Side-chain changes in an antibody Fv against a Cry22Aa Ig-like domain protein

Our target is a bacterial protein, the pesticidal crystal protein Cry22Aa Ig-like domain-containing protein: MNKLLQSLSALGVSATLVTPNLNADATTNTTPQIKGANDIVIKKGQDYNLLNGISAFDKEDGDLTDKIKVDGQIDTSKSGKYQIKYHVTDSDGAIKISTRYIEVK

Our starting binder is an antibody Fv: VH: EVQLVQSGAEVKKPGESLKISCKGSGYSFTSGYIAWVRQMPGKGLEWMGMIFPDDSDTRYSPSFQGQVTISADKSITTAYLQWSSLKASDTAMYYCARDESDGGDGLGYWGQGTLVTVSS VL: DIVMTQTPLSSPVTLGQPASISCRSSQSLLSDDGDNLLSWLQQRPGQPPRLLIYKASNRASGVPDRFSGSGAGTDFTLKISRVEAEDVGVYYCMQNVKKPGTFGGGTKVEIK

Computed backbone of the complex, before any changes:
């Protein structure tokens, strides 16, 4: 049904049609997964790579780890909690966002 | 503080090329998507596409795929929208907007718009 | 593409009265994080669009509390509890759960 959606949504027709199929799973099962983005505590002055231990995978696209985008930064010289967000978008445009907090003590 | 400043209005003839710009400041340019949005005279907003400047990940809406080129030069914190051959139907206001880096915070920052007029 | 359908197309409102704008998406806007990635934009006459609401119900910075967003999945609502003169303009919903995003057709709010 992508043809009908494309013909109705892109340029010509104002009618709305819900496509009945995306591959086998039309829900969150087709989105990528991100692993390793758990909350952690590190010591003041500790050198830390934000991508260390972070991976991404999608059933259709496979390994997406090199496509992970990072939002946020830490200053390891200053105590505090820092929010870091990791996101990845697969070839179909589906996005996964994982949020972690890194506390510097 | 966060600003998106677009290049000035353009008056062009059909068949000419054009490249308009969107310069960001006041934030980390590589940490979020820049979207390009068309608004034809008297019409609504149309999402043309977007780019993540850090890795040049570029996505186009189907009706704009192959019609324009979106690019960025992170060394000067600037995104671009480009036509190889303008048509009269390209007459519109073009906005750039910044989507927050996680992609879920909407288009929180907008440029002032670039009016493109294509007429013989 | 995810199709976004807004109703009504035009909403003439008496000053001080409420306005309500509906947005329906062709697919769920619920992300894996549990957020509904639906935004509302306002475009006043002659101005660029402005973000009002993100993630369905969060007001952007500087947006008055007379604006509220609600809804989930495929059905969303923007409400203005008491319309003021500066609220005249066109309101758009948009999705960003699938890149690139898409806009609704817009709803014109005007004073009658």
């Amino acid at each position: 049904m992508n043809k009908l959606l494309q013909s109705l949504s892109a340029l010509g027709v104002s009618a709305t049609l819900v496509t009945p199929n995306l591959n086998a799973d039309a829900t969150t099962n087709t989105t990528p997964q991100i692993k390793g983005a758990n909350d952690i505590v590190i010591k003041k002055g500790q050198d830390y790579n934000l991508l260390n231990g972070i991976s991404a995978f999608d059933k259709e696209d496979g390994d997406l780890t090199d496509k992970i985008k990072v939002d946020g930064q830490i200053d390891t010289s200053k105590s505090g909690k820092y929010q870091i967000k990791y996101h990845v978008t697969d070839s179909d445009g589906a996005i996964k966002i994982s949020t972690r907090y890194i506390e510097v003590k | 503080e966060v600003q998106l400043v677009q290049s000035g209005a353009e008056v062009k003839k059909p068949g000419e090329s054009l490249k308009i710009s969107c310069k960001g400041s006041g934030y980390s340019f590589t940490s979020g998507y820049i979207a390009w949005v068309r608004q034809m005279p008297g019409k609504g907003l149309e999402w043309m596409g977007m780019i993540f400047p850090d890795d040049s990940d570029t996505r186009y809406s189907p009706s704009f795929q192959g019609q324009v080129t979106i690019s960025a030069d992170k060394s000067i914190t600037t995104a671009y929208l480009q036509w190889s051959s303008l048509k009269a139907s390209d007459t519109a206001m073009y906005y750039c907007a910044r989507d927050e880096s996680d992609g879920g915070d909407g288009l929180g920052y907008w440029g002032q718009g670039t009016l493109v007029t294509v007429s013989s | 593409d995810i199709v976004m359908t807004q109703t009504p197309l035009s909403s003439p409102v008496t000053l001080g009265q409420p306005a309500s704008i509906s947005c329906r998406s062709s697919q769920s806007l619920l992300s894996d994080d549990g957020d509904n990635l639906l935004s509302w934009l306002q475009q006043r006459p002659g101005q660029p669009p402005r973000l009002l609401i993100y993630k369905a119900s969060n007001r952007a910075s500087g947006v008055p509390d007379r604006f509220s967003g609600s809804g989930a999945g495929t059905d969303f609502t923007l409400k203005i509890s008491r319309v003021e003169a500066e609220d005249v303009g066109v309101y758009y919903c948009m999705q960003n759960v699938k890149k690139p995003g898409t806009f609704g057709g817009g709803t014109k709010v005007e004073i009658k």

The site lies mostly on target strands, around Lys69 to Asp71 and His87 to Ile97, with a few loop residues alongside. Binder residues carry a VH or VL label, and numbering runs sequentially along each chain. Every structure and outcome here comes from computation, and none from experiment.

We begin with VH F52Q+R59S, both in CDR-H2. The starting Fv has no reliable placement on the target, so we cannot say what VH Phe52 and Arg59 touch. This variant is predicted to bind worse. It cannot be placed either, so no contacts explain the loss.

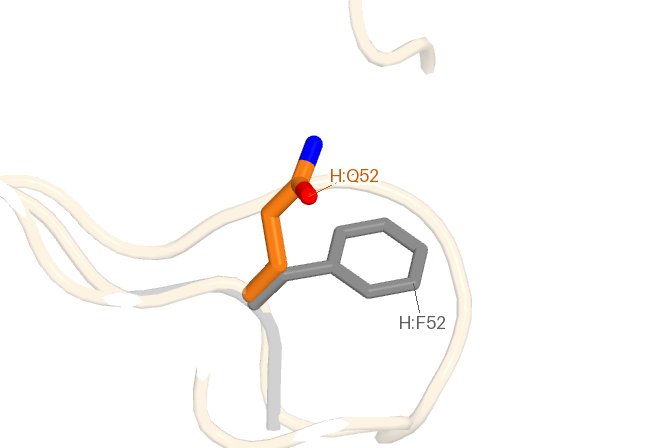
VH F52Q, old binder overlaid on the new pose, with the old side chain gray, the new one orange and no target residue (otherwise blue) near enough to draw. Each close-up shows one of several predicted models, with close polar atoms joined by dashes; the description keeps to bonds found in a majority of the models.

From the same start comes VH Y33Q+G103I with VL D33I. In this model, the changes appear to leave binding about the same. VH Ile103 rests against target Lys85, His87 and Ile97, and VL Ile33 against target Lys85 and Ile97, while VH Gln33 finds no lasting partner. This packing brings no net gain, so the start remains our parent sequence, the best design so far.

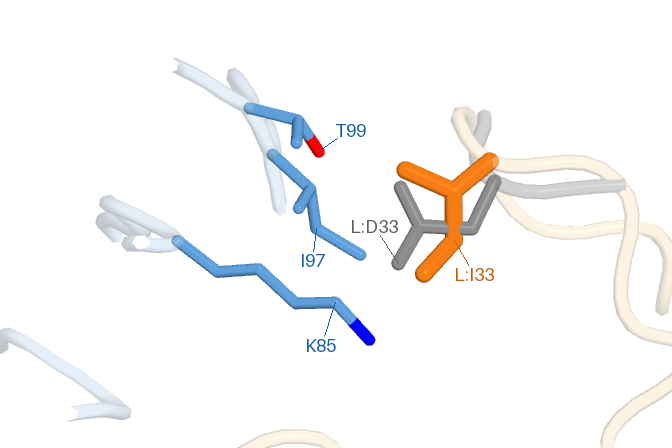
VL D33I near target Lys85, Ile97 and Thr99, old binder overlaid on the new pose.

VH F52Y adds a single hydroxyl to the CDR-H2 ring. Compared with the parent sequence, it produces tighter predicted binding. VH Tyr52 lies against target Lys69 and His87 and hydrogen bonds to Asp71 and His87. Those bonds plausibly help settle the ring in this background, and we carry the change forward.

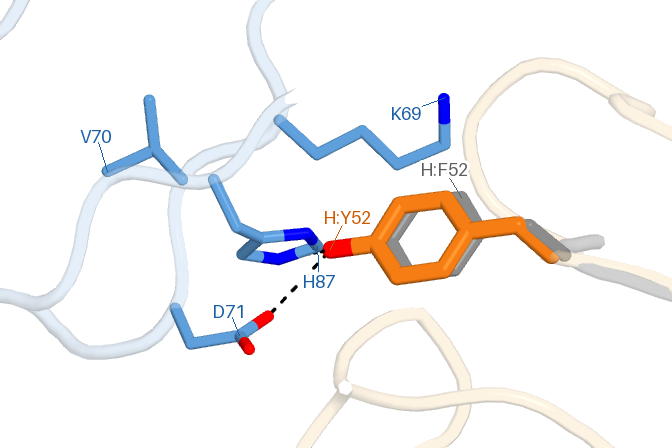
VH F52Y with target Lys69, Val70, Asp71 and His87.

Now take VH Y52F with VL D32R. The tyrosine makes the bonds just described, and VL Asp32, in CDR-L1, hydrogen bonds to target Thr31. Basically, the pair pushes predicted binding far downward. No dependable pose remains. Losing the hydroxyl probably contributes, and arginine may sit poorly near target Lys96.

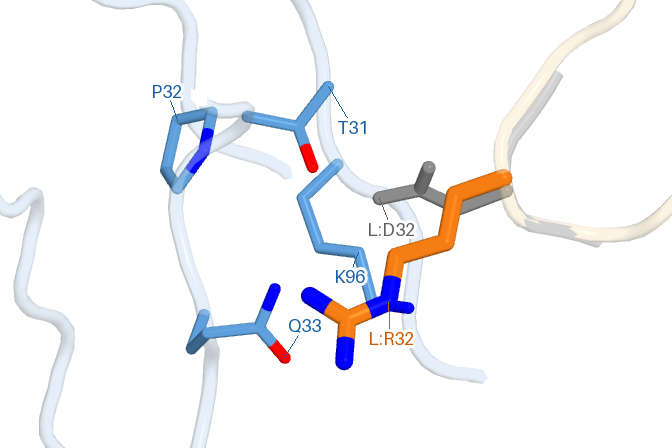
VL D32R overlaid on the earlier pose, near target Thr31, Gln33 and Lys96.

VH Y52W with VL D32Y+K98R alters the same two positions, plus a CDR-L3 lysine that leans on target Gly93. What this does is sharply reduce modelled binding. The placement becomes uncertain. Three larger side chains may crowd the interface, but we cannot single one out.

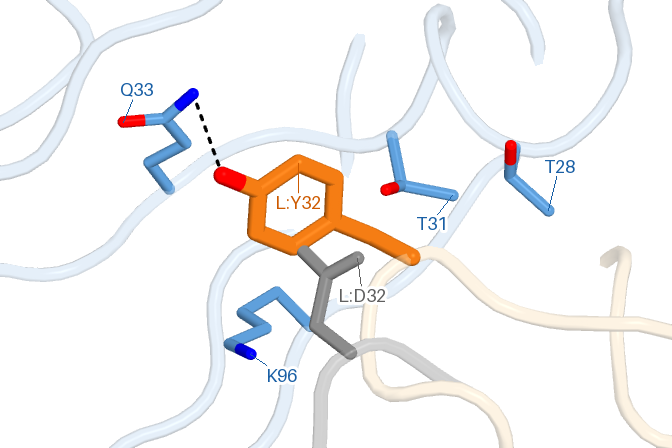
VL D32Y with target Thr28, Thr31, Gln33 and Lys96.

VH Y52S keeps a hydroxyl but removes the ring that meets target Lys69 and His87. The modelled complex is likely looser than with the parent sequence. It has no trustworthy pose, and serine is presumably too short to supply the packing or reach the same partners.

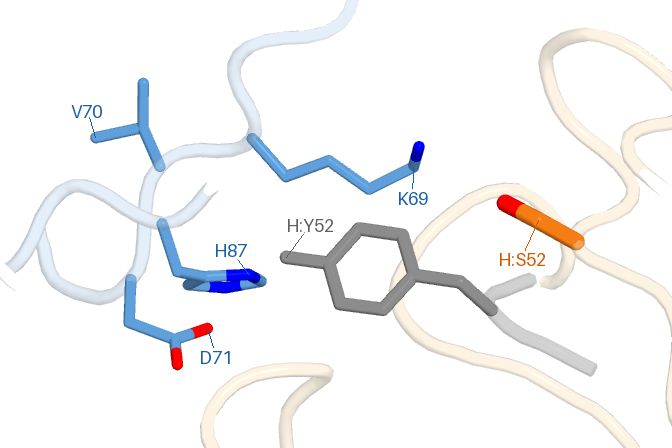
VH Y52S with target Lys69, Val70, Asp71 and His87.

VH R59P replaces an arginine that touches target Thr89 and hydrogen bonds to the backbone of Thr89 and Asp90. The variant is predicted to bind far worse. Its position is unresolved. Proline cannot donate those bonds and may also distort the binder's own backbone.

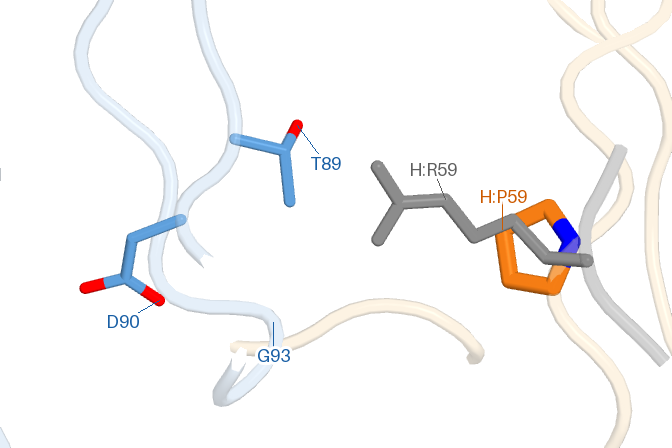
VH R59P with target Thr89, Asp90 and Gly93.

Next is VH T30H with VL K99T. VH Thr30, in CDR-H1, has no consistent contact. VL Lys99, in CDR-L3, lies across target Thr89 and Ile95 and shares a backbone hydrogen bond with Gly93. In this model, the pair appears to leave the Fv worse at binding. No clear pose emerges. Suspicion falls on the shorter, branched threonine, though neither change is isolated.

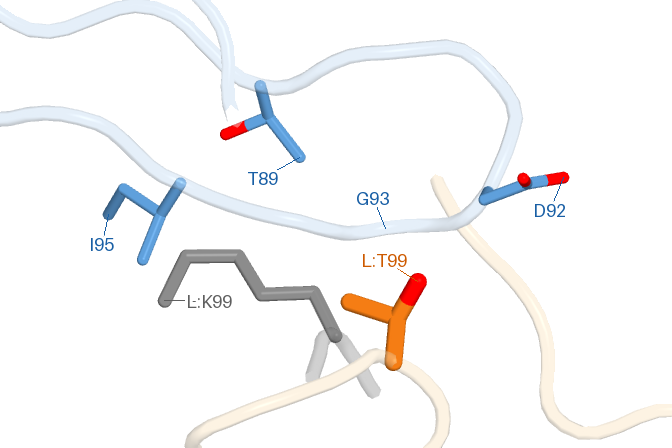
VL K99T overlaid on the earlier pose, near target Thr89, Gly93 and Ile95.

VL K99G removes that side chain from target Thr89 and Ile95 altogether. Against the parent sequence, it produces much looser predicted binding. The Fv no longer docks convincingly. Glycine can still make backbone bonds, so the likely cost is lost side-chain contact or a floppier loop.

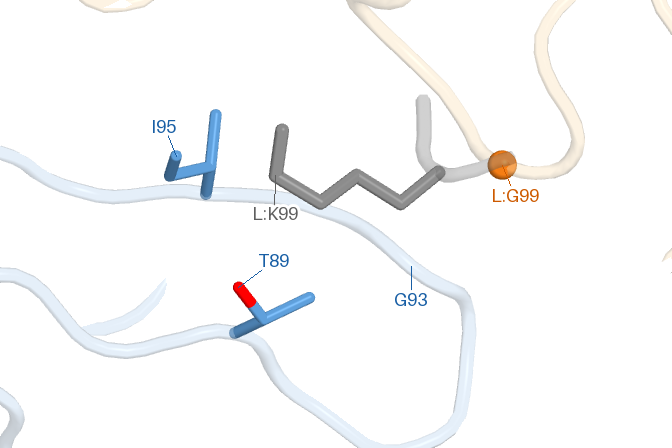
VL K99G overlaid on the earlier pose, near target Thr89, Gly93 and Ile95.

VH Y52F with VL K99L drops the hydroxyl that bonds to target Asp71 and His87, and replaces the lysine over Thr89 and Ile95. Basically, predicted binding goes nowhere. In a different pose, VH Phe52 touches target Lys69, and VL Leu99 keeps all the lysine's contacts. Since VH Y52F alone would return us to the start, leucine seems to compensate. The parent sequence stays.

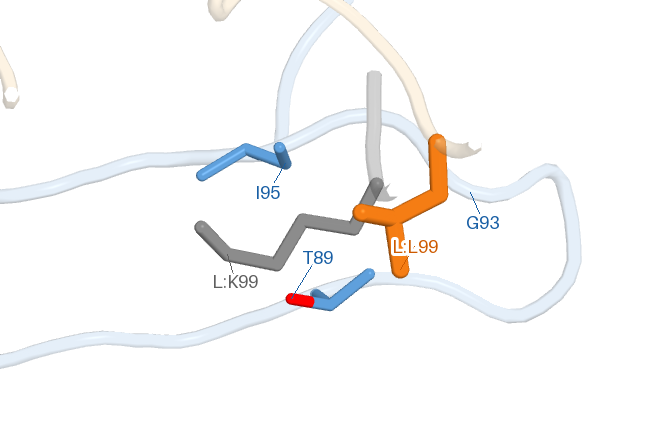
VL K99L near target Thr89, Gly93 and Ile95, old binder overlaid on the new pose.

VL D32N neutralizes the aspartate that bonds to target Thr31. What it does is leave computed binding about as it was. VL Asn32 instead contacts target Lys96 and bonds to the backbone of Ile97. That looks like an even trade, suggesting the charge is dispensable, and the change is not kept.

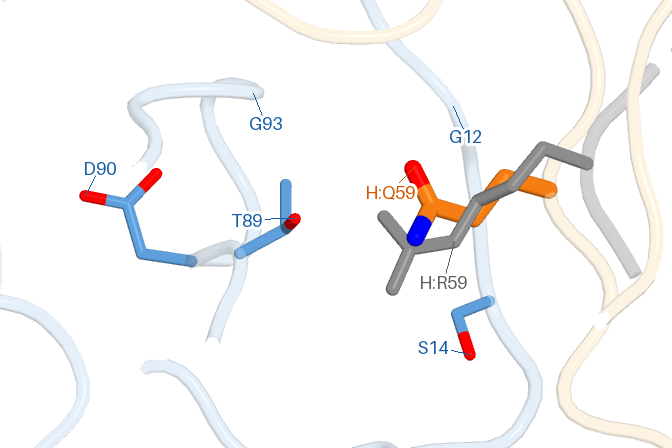
VL D32N with target Thr31, Gln33, Lys96 and Ile97.

VH D55Y, in CDR-H2, replaces an aspartate that forms a salt bridge with target Lys69. The complex is expected to be far looser than with the parent sequence. We get no reliable pose, probably because a bulky, neutral ring cannot stand in for the charge pair.

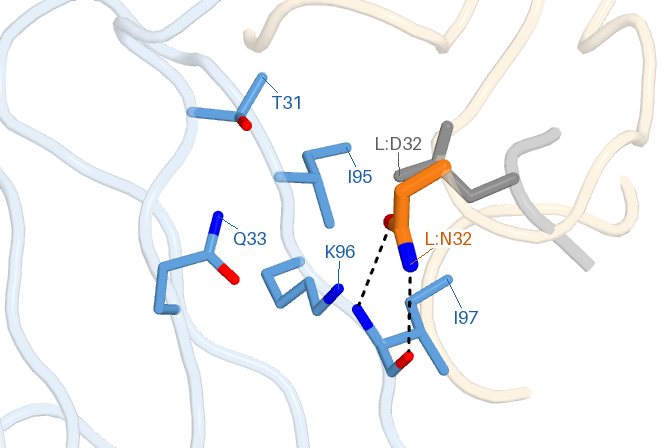
VH D55Y overlaid on the earlier pose, near target Lys69, Val70 and His87.

VH G32K+Y33W changes neighbors in CDR-H1, where the glycine only grazes target Asp71 and the tyrosine brushes Lys69 and Thr89. This variant is predicted to bind far better. The pose shifts, VH Lys32 forms a salt bridge with target Asp71, and VH Trp33 presses against target Lys69. Both the charge pair and the broader ring may help, though we cannot divide the credit. This becomes the parent sequence.

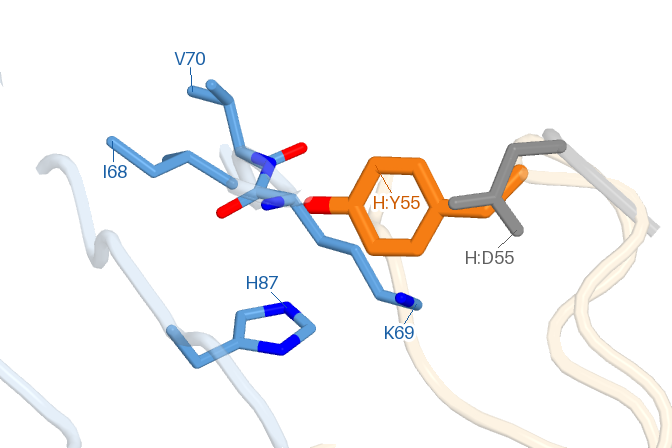

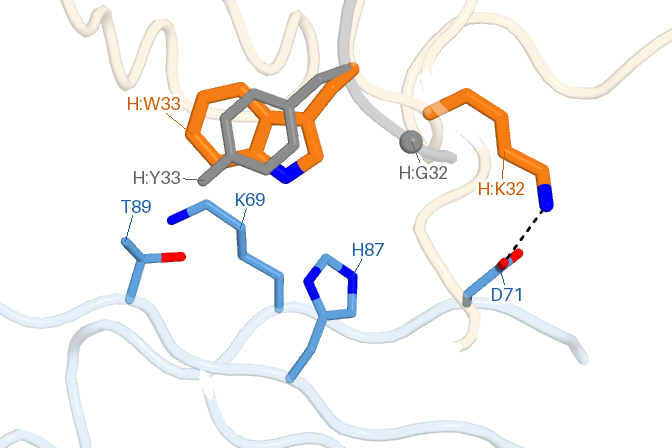

VH G32K+Y33W near target Lys69, Asp71, His87 and Thr89, old binder overlaid on the new pose.

Now consider VH S101D with VL K99L. VH Ser101, in CDR-H3, hydrogen bonds to target Asp71, and VL Lys99 still meets target Thr89, Gly93 and Ile95. In this model, the pair appears to leave binding far worse. The placement is again doubtful. Leucine was tolerated in another background, so repulsion between VH Asp101 and target Asp71 is the likelier cause, though unproven.

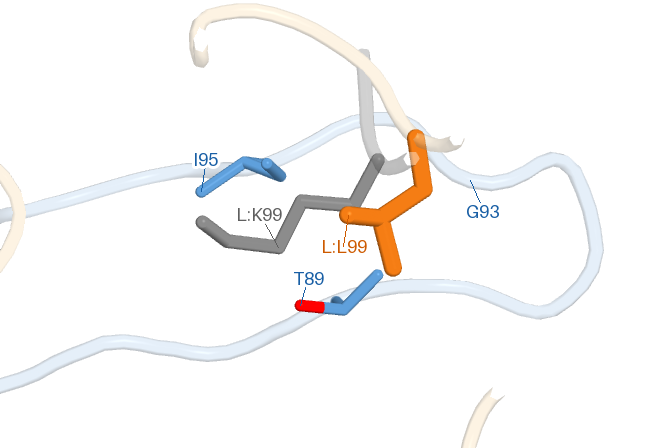
VL K99L with target Thr89, Gly93 and Ile95.

Take VH Y52F with VL V97I+K99Q. In the parent sequence, VH Tyr52 lies against target Lys69 and His87, with its hydrogen bond now going to the Val70 backbone. VL Val97 skims target Gly93, Ala94 and Ile95, and VL Lys99 sits as before. The modelled complex is likely tighter, and we keep all three changes. VH Phe52 retains the ring packing, and VL Ile97 remains peripheral. VL Gln99 gives up target Ile95 but keeps its other contacts and adds a hydrogen bond to Thr89. VH Trp33 also gains one to target His87. These bonds may outweigh the lost hydroxyl, but no change is tested alone here.

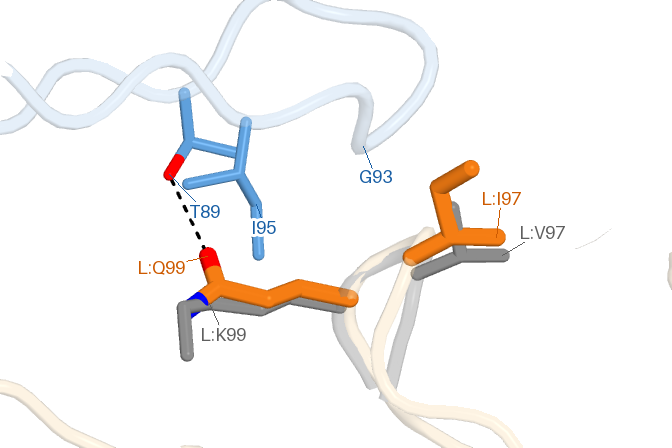
VL V97I+K99Q with target Thr89, Gly93 and Ile95.

The best design overall, predicted to bind far better than the start, carries VH G32K+Y33W and VL V97I+K99Q: VH: EVQLVQSGAEVKKPGESLKISCKGSGYSFTSKWIAWVRQMPGKGLEWMGMIFPDDSDTRYSPSFQGQVTISADKSITTAYLQWSSLKASDTAMYYCARDESDGGDGLGYWGQGTLVTVSS VL: DIVMTQTPLSSPVTLGQPASISCRSSQSLLSDDGDNLLSWLQQRPGQPPRLLIYKASNRASGVPDRFSGSGAGTDFTLKISRVEAEDVGVYYCMQNIKQPGTFGGGTKVEIK

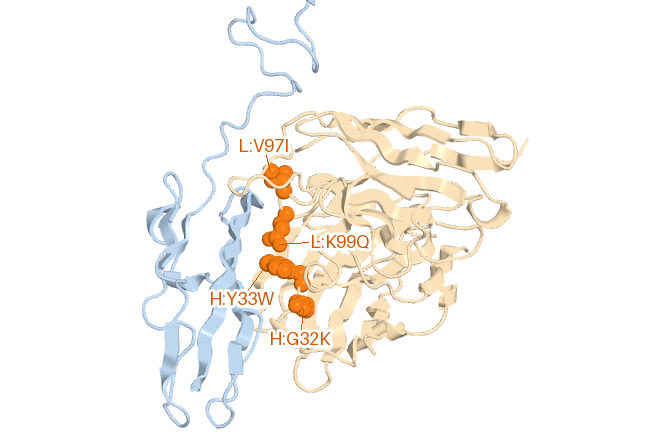
The whole complex, target pale blue and binder pale orange, with side chains that differ from the start as orange spheres.

So what does this target want? The modelled interface is only moderately certain, but the predictions favor matching charges: VH Lys32 for target Asp71, and VH Asp55 and Asp57 for target Lys69. They favor aromatic rings near target Lys69 and His87, with tryptophan at VH 33 and either phenylalanine or tyrosine at VH 52, depending on the surrounding sequence.

They also favor VH Arg59 reaching the target backbone at Thr89 and Asp90, and a side chain at VL 99 long enough to cover target Thr89, such as glutamine, while the backbone there pairs with target Gly93. At VL 32, aspartate and asparagine serve about equally. The predictions argue against serine at VH 52, tyrosine at VH 55, proline at VH 59 and glycine at VL 99. Less certainly, they also argue against bulky residues at VL 32 and an acid at VH 101 facing target Asp71.